A binder for this site on a plasmid stabilization protein from the Chryseobacterium group has to reconcile greasy and charged chemistry in a small space. Aromatic and aliphatic side chains from strands and loops lie between acidic groups on one hand and the basic residues of a helix on the other. Covering the nonpolar surface means approaching charges that are costly to bury without a partner.

The target sequence, which may be one domain of the protein: MKIEVTERFRDKVKRQMQYIALDKPLAAKKLNQLIFRKIKNISNYPKINRKSIFFEDENIRDLIVKGYLIVYEILSDEDKIVVFGFYKWEEKL

The starting binder, a nanobody (VHH): QVQLQESGGGLVQAGGSLRLSCAASRSISSINVMNWYRQPPGMQRELVATILISGSTIYADSVKGRFTISRDRARNTVYLQMNSLKPEDTGVYYCNALTADRARYDSYDYWGQGTQVTVSS

This is the structural model for those sequences.
């Protein structure tokens, strides 16, 4: 499946990495690389991640990376995945 | 754009109750996740309670059994009922809304200005 990442998503990730880099530039760089590596791997197993908390639709999934929640939609008819949501997510409640 | 306004904070004795309200400027039926956060004096902001679009609720361990998050779609308002209040519940309480729009592939988070809760011993 083709992975499409929206411009809005890229901008939100960039802004968060810039914020982290104020104190921890190496950690920001490694986290950015990890996020996009995990996104690339979605195409291998699109439904491996849990159903999204944002929608009641099994084709929308949440990928969690280091306290961040990444929302994507599987468009099987178009053989593509659209990555569009990015939130900082508290890992414990 | 969503504007959030908290109200209902104040000073209360330990063991007392308060109900916080968060009024949204647009229909909460289109808001995917609503949260309450709090910031204790000199500490980082922490997640207290979550209500999902499905109506399912999630609570921090420190408030389970004492706090209840709920919503009123007709009034576009989310509530936090706080019972059996303790001094450690003191802080600024913030309403937070997360939106995700699959048609436009947009995602946003919105914050209110906060309301002070002070629990005296």

All structures and outcomes described here are computed, and none has been measured in an experiment. Residues are numbered sequentially along each chain, with no antibody numbering scheme.

At the start, the binder's CDR1 and CDR2 meet the target loop carrying I53 and F54, while its framework L47 and CDR2 I58 rest against the target's L93. CDR3 reaches across the target's strands to R8 and K12 on the helix. Each mutant is made from the running best and compared with it.

The first mutant, R102→H in CDR3, is disfavored by the calculation. The arginine lies against the target's F55 and I60 and forms salt bridges with D57 and E73. With histidine, the complex cannot be modelled with confidence, so its contacts are unknown. A shorter, mostly neutral side chain is probably a poor match for these acids, and R102 stays.

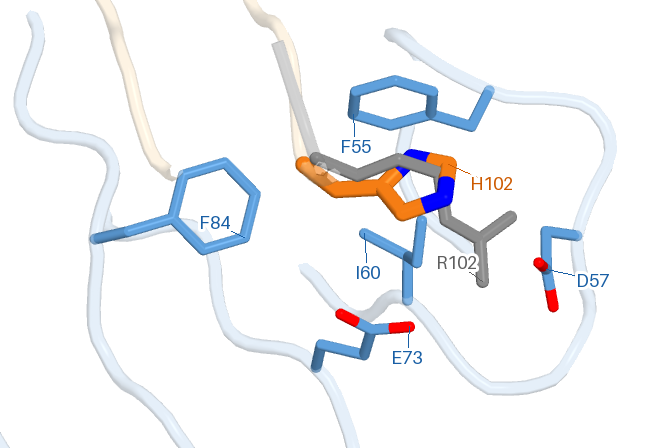
R102→H beside the target's F55, D57, I60 and E73, with the old side chain in gray, the new one in orange and target residues in blue. The close-ups each come from a single predicted structure, whose polar contacts are dashed; the text follows the consensus of the predictions, so the two can differ.

With L52→I in CDR2, predicted affinity is much higher. Both isomers sit against the target's I53, and the one added contact is next door, where the binder's own I53 now reaches the target's F55. Branching closer to the backbone may settle the loop into a better fit, although the contacts hardly account for so large a gain. This mutant becomes the running best.

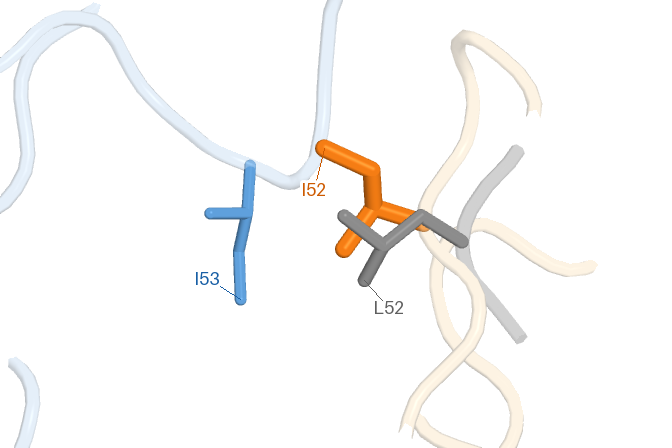
L52→I next to the target's I53.

D106→Q and S107→A, together in CDR3, are predicted to diminish binding. D106 lies along the target's R8 and forms a salt bridge with it, whereas glutamine only grazes R8 and F84. S107 hydrogen bonds to the target's K12 and the backbone of F86, and rests on G85 and Y87. Alanine keeps Y87 and makes backbone hydrogen bonds with R8 and K12, but loses G85 and the bonds attributable to the hydroxyl. Either mutation could be responsible, and neither is kept.

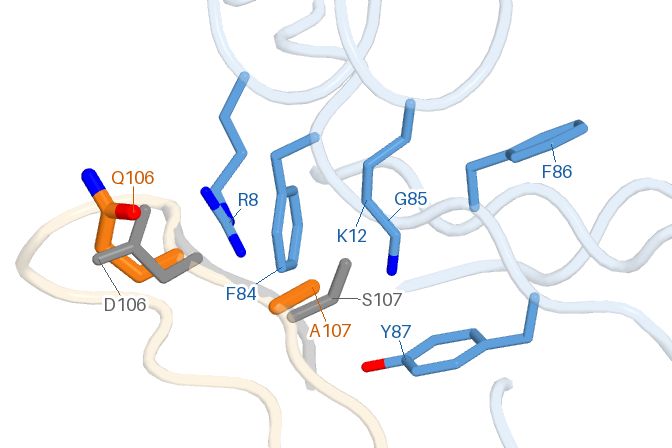
D106→Q and S107→A among the target's R8, K12, G85, F86 and Y87.

I53→A in the binder's CDR2 is predicted to stabilize the complex. Alanine still touches the target's F54 and F55, as isoleucine does, and its backbone gains a hydrogen bond to the backbone of the target's I53. The smaller side chain plausibly lets the two main chains approach each other. A53 joins I52 in the running best.

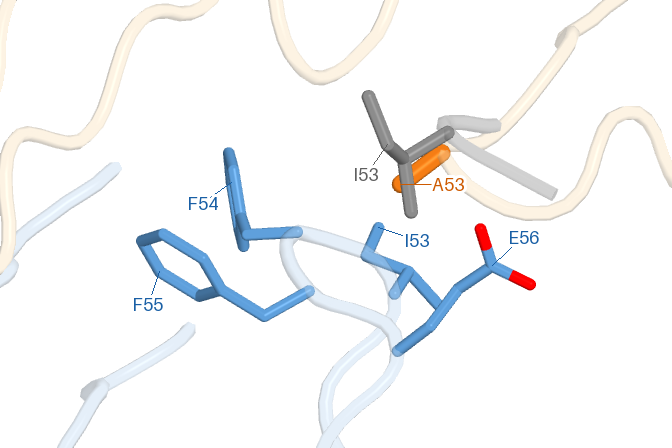
The binder's I53→A beside the target's I53, F54, F55 and E56.

For S107→N in CDR3, predicted affinity is lower. Asparagine reproduces the serine's hydrogen bonds to the target's K12 and F86 and its contact with G85 and Y87, and the binder's D106 even gains a salt bridge with K12. The contacts therefore do not explain the loss, though a larger group may fit less comfortably so close to the target's backbone. Serine is retained.

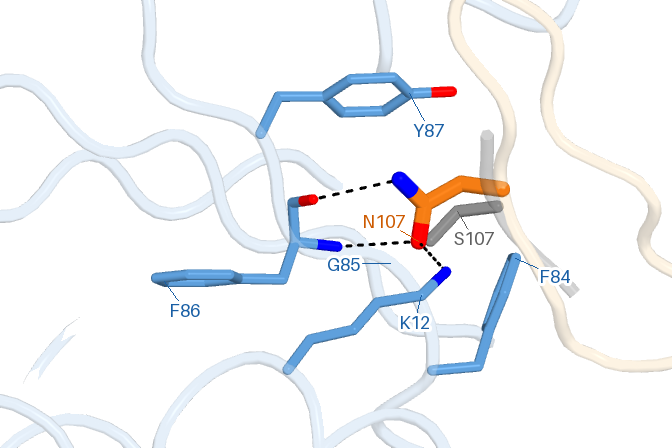
S107→N near the target's K12, G85, F86 and Y87.

S54→D in CDR2 is predicted to be neutral. Either side chain touches the target's E56. Placing one acid beside another might be expected to cost something, but water may screen the charges here. The running best is unchanged.

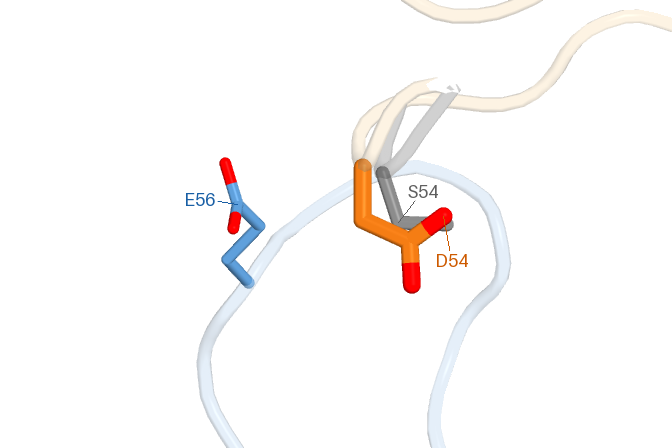
S54→D next to the target's E56.

I31→G in CDR1 leaves predicted affinity about where it is. The isoleucine has no consistent contact with the target, and glycine only brushes the target's F54 and F55. Elsewhere, the binder's N32 loses its packing and hydrogen bond with F54, and its L47 leaves E90, while its D106 gains a salt bridge with K12. These shifts may offset one another, and the mutant is not adopted.

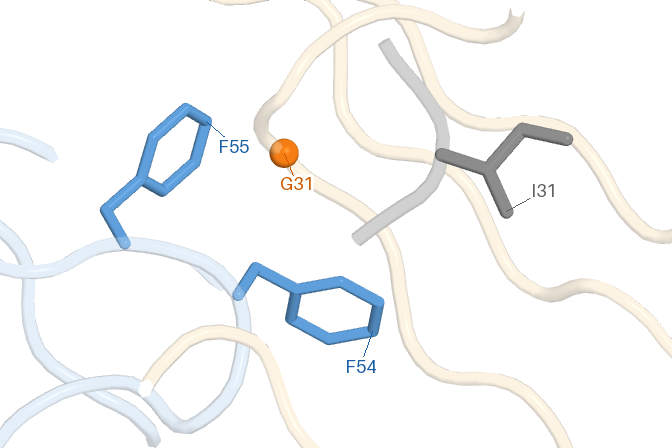
I31→G near the target's F54 and F55, with the old binder laid onto the new pose.

The calculation is indifferent to D101→N in CDR3. Aspartate and asparagine both make only glancing contact with the target's F55 and F84, so the negative charge appears to contribute little. The running best keeps D101.

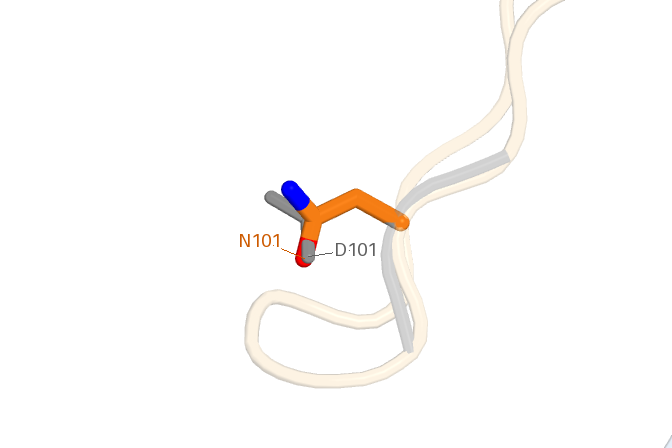
D101→N, with no target residue close enough to be drawn.

Y105→L in CDR3 is predicted to be strongly deleterious. The tyrosine covers the target's T6, V82 and F84 and hydrogen bonds to E73. Leucine reaches the same patch but has nothing to offer E73, and a new salt bridge from the binder's D106 to K12 does not compensate. The likely cost is the missing hydroxyl, perhaps along with the ring's broad face. Y105 stays.

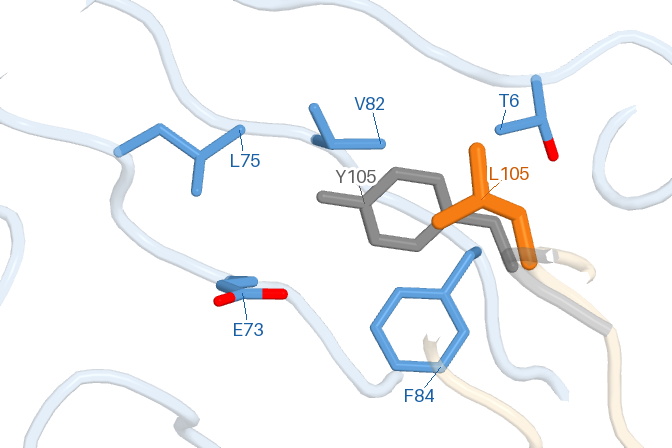
Y105→L among the target's T6, E73, L75, V82 and F84.

D101→A in CDR3 is predicted to destabilize the complex. Alanine skims the target's F55 and F84 just as aspartate does, but the binder's L47 loses contact with L93 and its S107 with G85. Since asparagine is tolerated here, a polar group of that shape may help hold CDR3 in position, whatever its charge. The mutation is dropped.

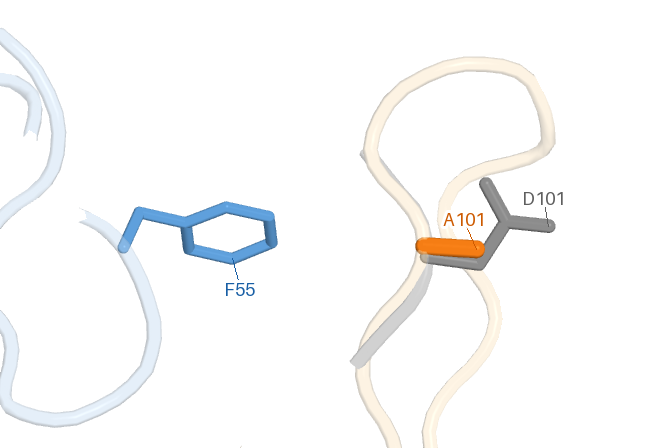
D101→A near the target's F55.

Combining R102→F with Y105→F in CDR3 gives much lower predicted affinity. The model cannot place this binder reliably, so there are no new contacts to compare. Phenylalanines can supply neither the arginine's salt bridges with the target's D57 and E73 nor the tyrosine's hydrogen bond to E73. Leaving those acids unpartnered is a plausible cause, but the blame cannot be divided, and both mutations are discarded.

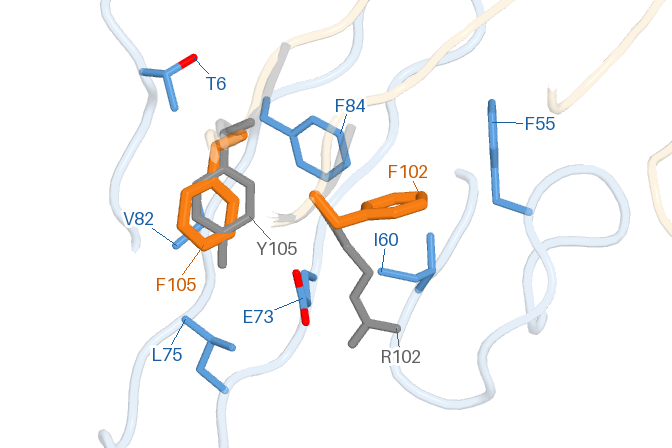
R102→F and Y105→F with the target's F55, I60, E73, V82 and F84.

I31→G in CDR1 with T99→V in CDR3 is predicted to boost binding. Valine keeps the threonine's backbone hydrogen bond to the target's Y87, and the binder's A100 gains one as well. As with I31→G alone, glycine brushes the target's F54 and F55, the binder's N32 lets go of F54, and its D106 pairs with K12. Because I31→G alone is neutral on the same background, the gain points to valine, either by itself or in concert with glycine. Exchanging a hydroxyl for a methyl may seat this stretch of backbone better against Y87. Both mutations enter the running best.

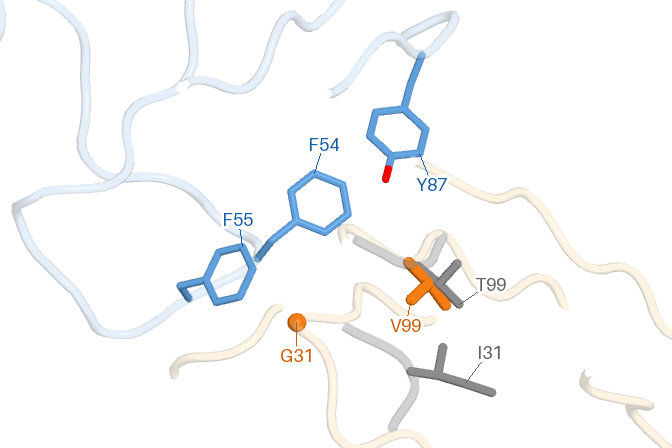
I31→G and T99→V with the target's F54, F55 and Y87.

G31→D in CDR1 with Y105→A in CDR3 is strongly disfavored by the calculation. Aspartate makes firmer contact with the target's F55 than glycine does, while the binder's A53 loses it. Alanine at 105 retains only the target's F84, giving up V82 and both the packing and hydrogen bond with E73. The result for Y105→L makes the lost tyrosine the likelier cause, though D31 may contribute. Neither is carried forward.

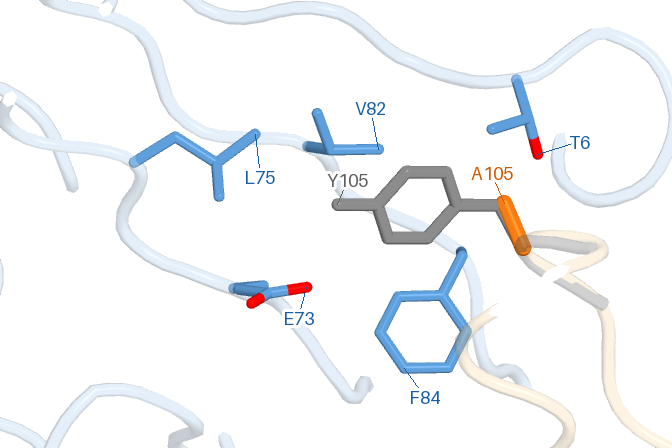
Y105→A among the target's T6, E73, V82 and F84.

Predicted affinity is lower with V33→P in CDR1. Proline sits against the target's I53 and F54 just as valine does, so the contacts offer no explanation. Its rigid ring and missing backbone NH may strain the binder locally. V33 remains.

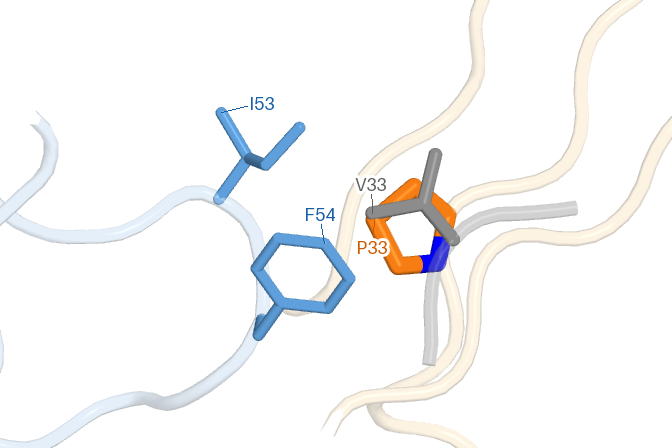
V33→P beside the target's I53 and F54.

V99→Y and D106→I, both in CDR3, are together predicted to be deleterious. Tyrosine preserves the backbone hydrogen bond to the target's Y87. Isoleucine still lies along the target's R8 but cannot replace the aspartate's salt bridges with R8 and K12, and the binder's A53 slips off F55. The lost charge pairing is a reasonable suspect, although extra bulk at 99 cannot be excluded. The running best stands.

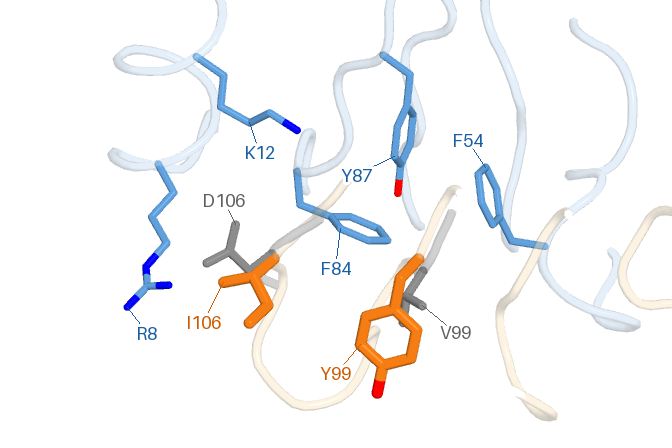
V99→Y and D106→I with the target's R8, K12, F54 and Y87.

A53→F in CDR2 with R102→W in CDR3 is predicted to diminish binding sharply. Phenylalanine spreads over the target's I53, F54, F55 and E56, but the backbone hydrogen bond made by alanine disappears. Tryptophan keeps the target's F55 and I60, adds packing on E73 and F84, and hydrogen bonds to E73, yet the salt bridges with D57 and E73 are gone. Broader contact apparently does not repay these polar losses. The mutant is set aside, with each mutation's share unknown.

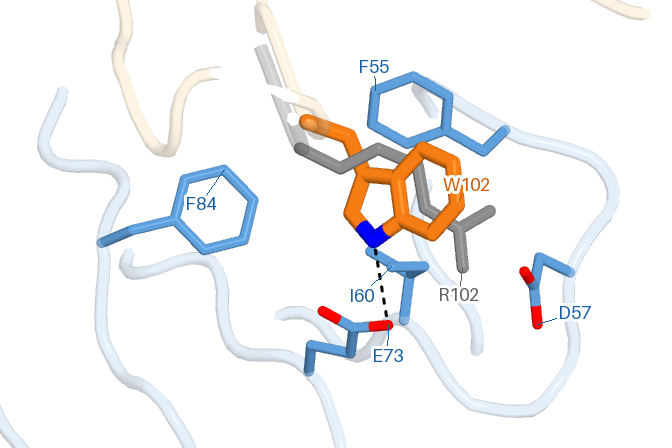
R102→W among the target's F55, D57, I60, E73 and F84.

L98→Q with D106→Y, both in CDR3, is predicted to destabilize the complex severely. Leucine nestles among the target's F54, Y87 and W89, whereas glutamine loses W89 and brings a polar amide into this aromatic cluster. Tyrosine at 106 touches the target's R8 but forfeits the salt bridges with R8 and K12. Both changes look chemically mismatched, though their effects cannot be separated, and neither is kept.

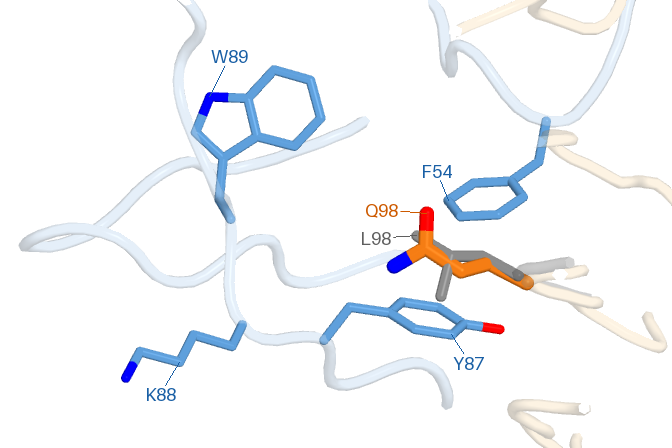
L98→Q near the target's F54, Y87, K88 and W89.

The overall best design carries I31→G, L52→I, I53→A and T99→V. Its predicted affinity is much higher than that of the starting binder, and its interface is modelled with confidence.

Its sequence: QVQLQESGGGLVQAGGSLRLSCAASRSISSGNVMNWYRQPPGMQRELVATIIASGSTIYADSVKGRFTISRDRARNTVYLQMNSLKPEDTGVYYCNALVADRARYDSYDYWGQGTQVTVSS

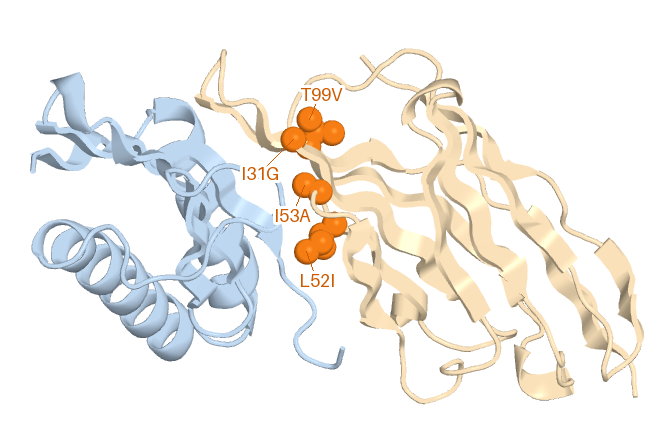
The whole final complex, with the target in pale blue, the binder in pale orange and the side chains that differ from the start as orange spheres.

The predictions favor a CDR3 that covers the target's nonpolar surface while giving its charges partners. The clearest needs are an arginine at binder position 102, for the target's D57 and E73, and a tyrosine at 105, which covers V82 and F84 while bonding to E73. A small serine at 107 suits the target's K12 and the backbone of F86. An aspartate at 106 facing R8 and K12, and a leucine at 98 among F54, Y87 and W89, also appear preferred, though these are only tested alongside other mutations.

The predicted gains come from modest changes in aliphatic shape. Against the target's I53–F55 loop, the binder does best with isoleucine at 52, a small alanine at 53 that allows backbone pairing, and valine retained at 33. Valine at 99, tested with glycine at 31, is favored where the binder's backbone meets Y87. Binder position 54 tolerates an acid, and 101 accepts aspartate or asparagine. The calculations argue against alanine at 101, proline at 33, asparagine at 107, and above all trading the partners of the target's charged residues for hydrophobic or aromatic bulk.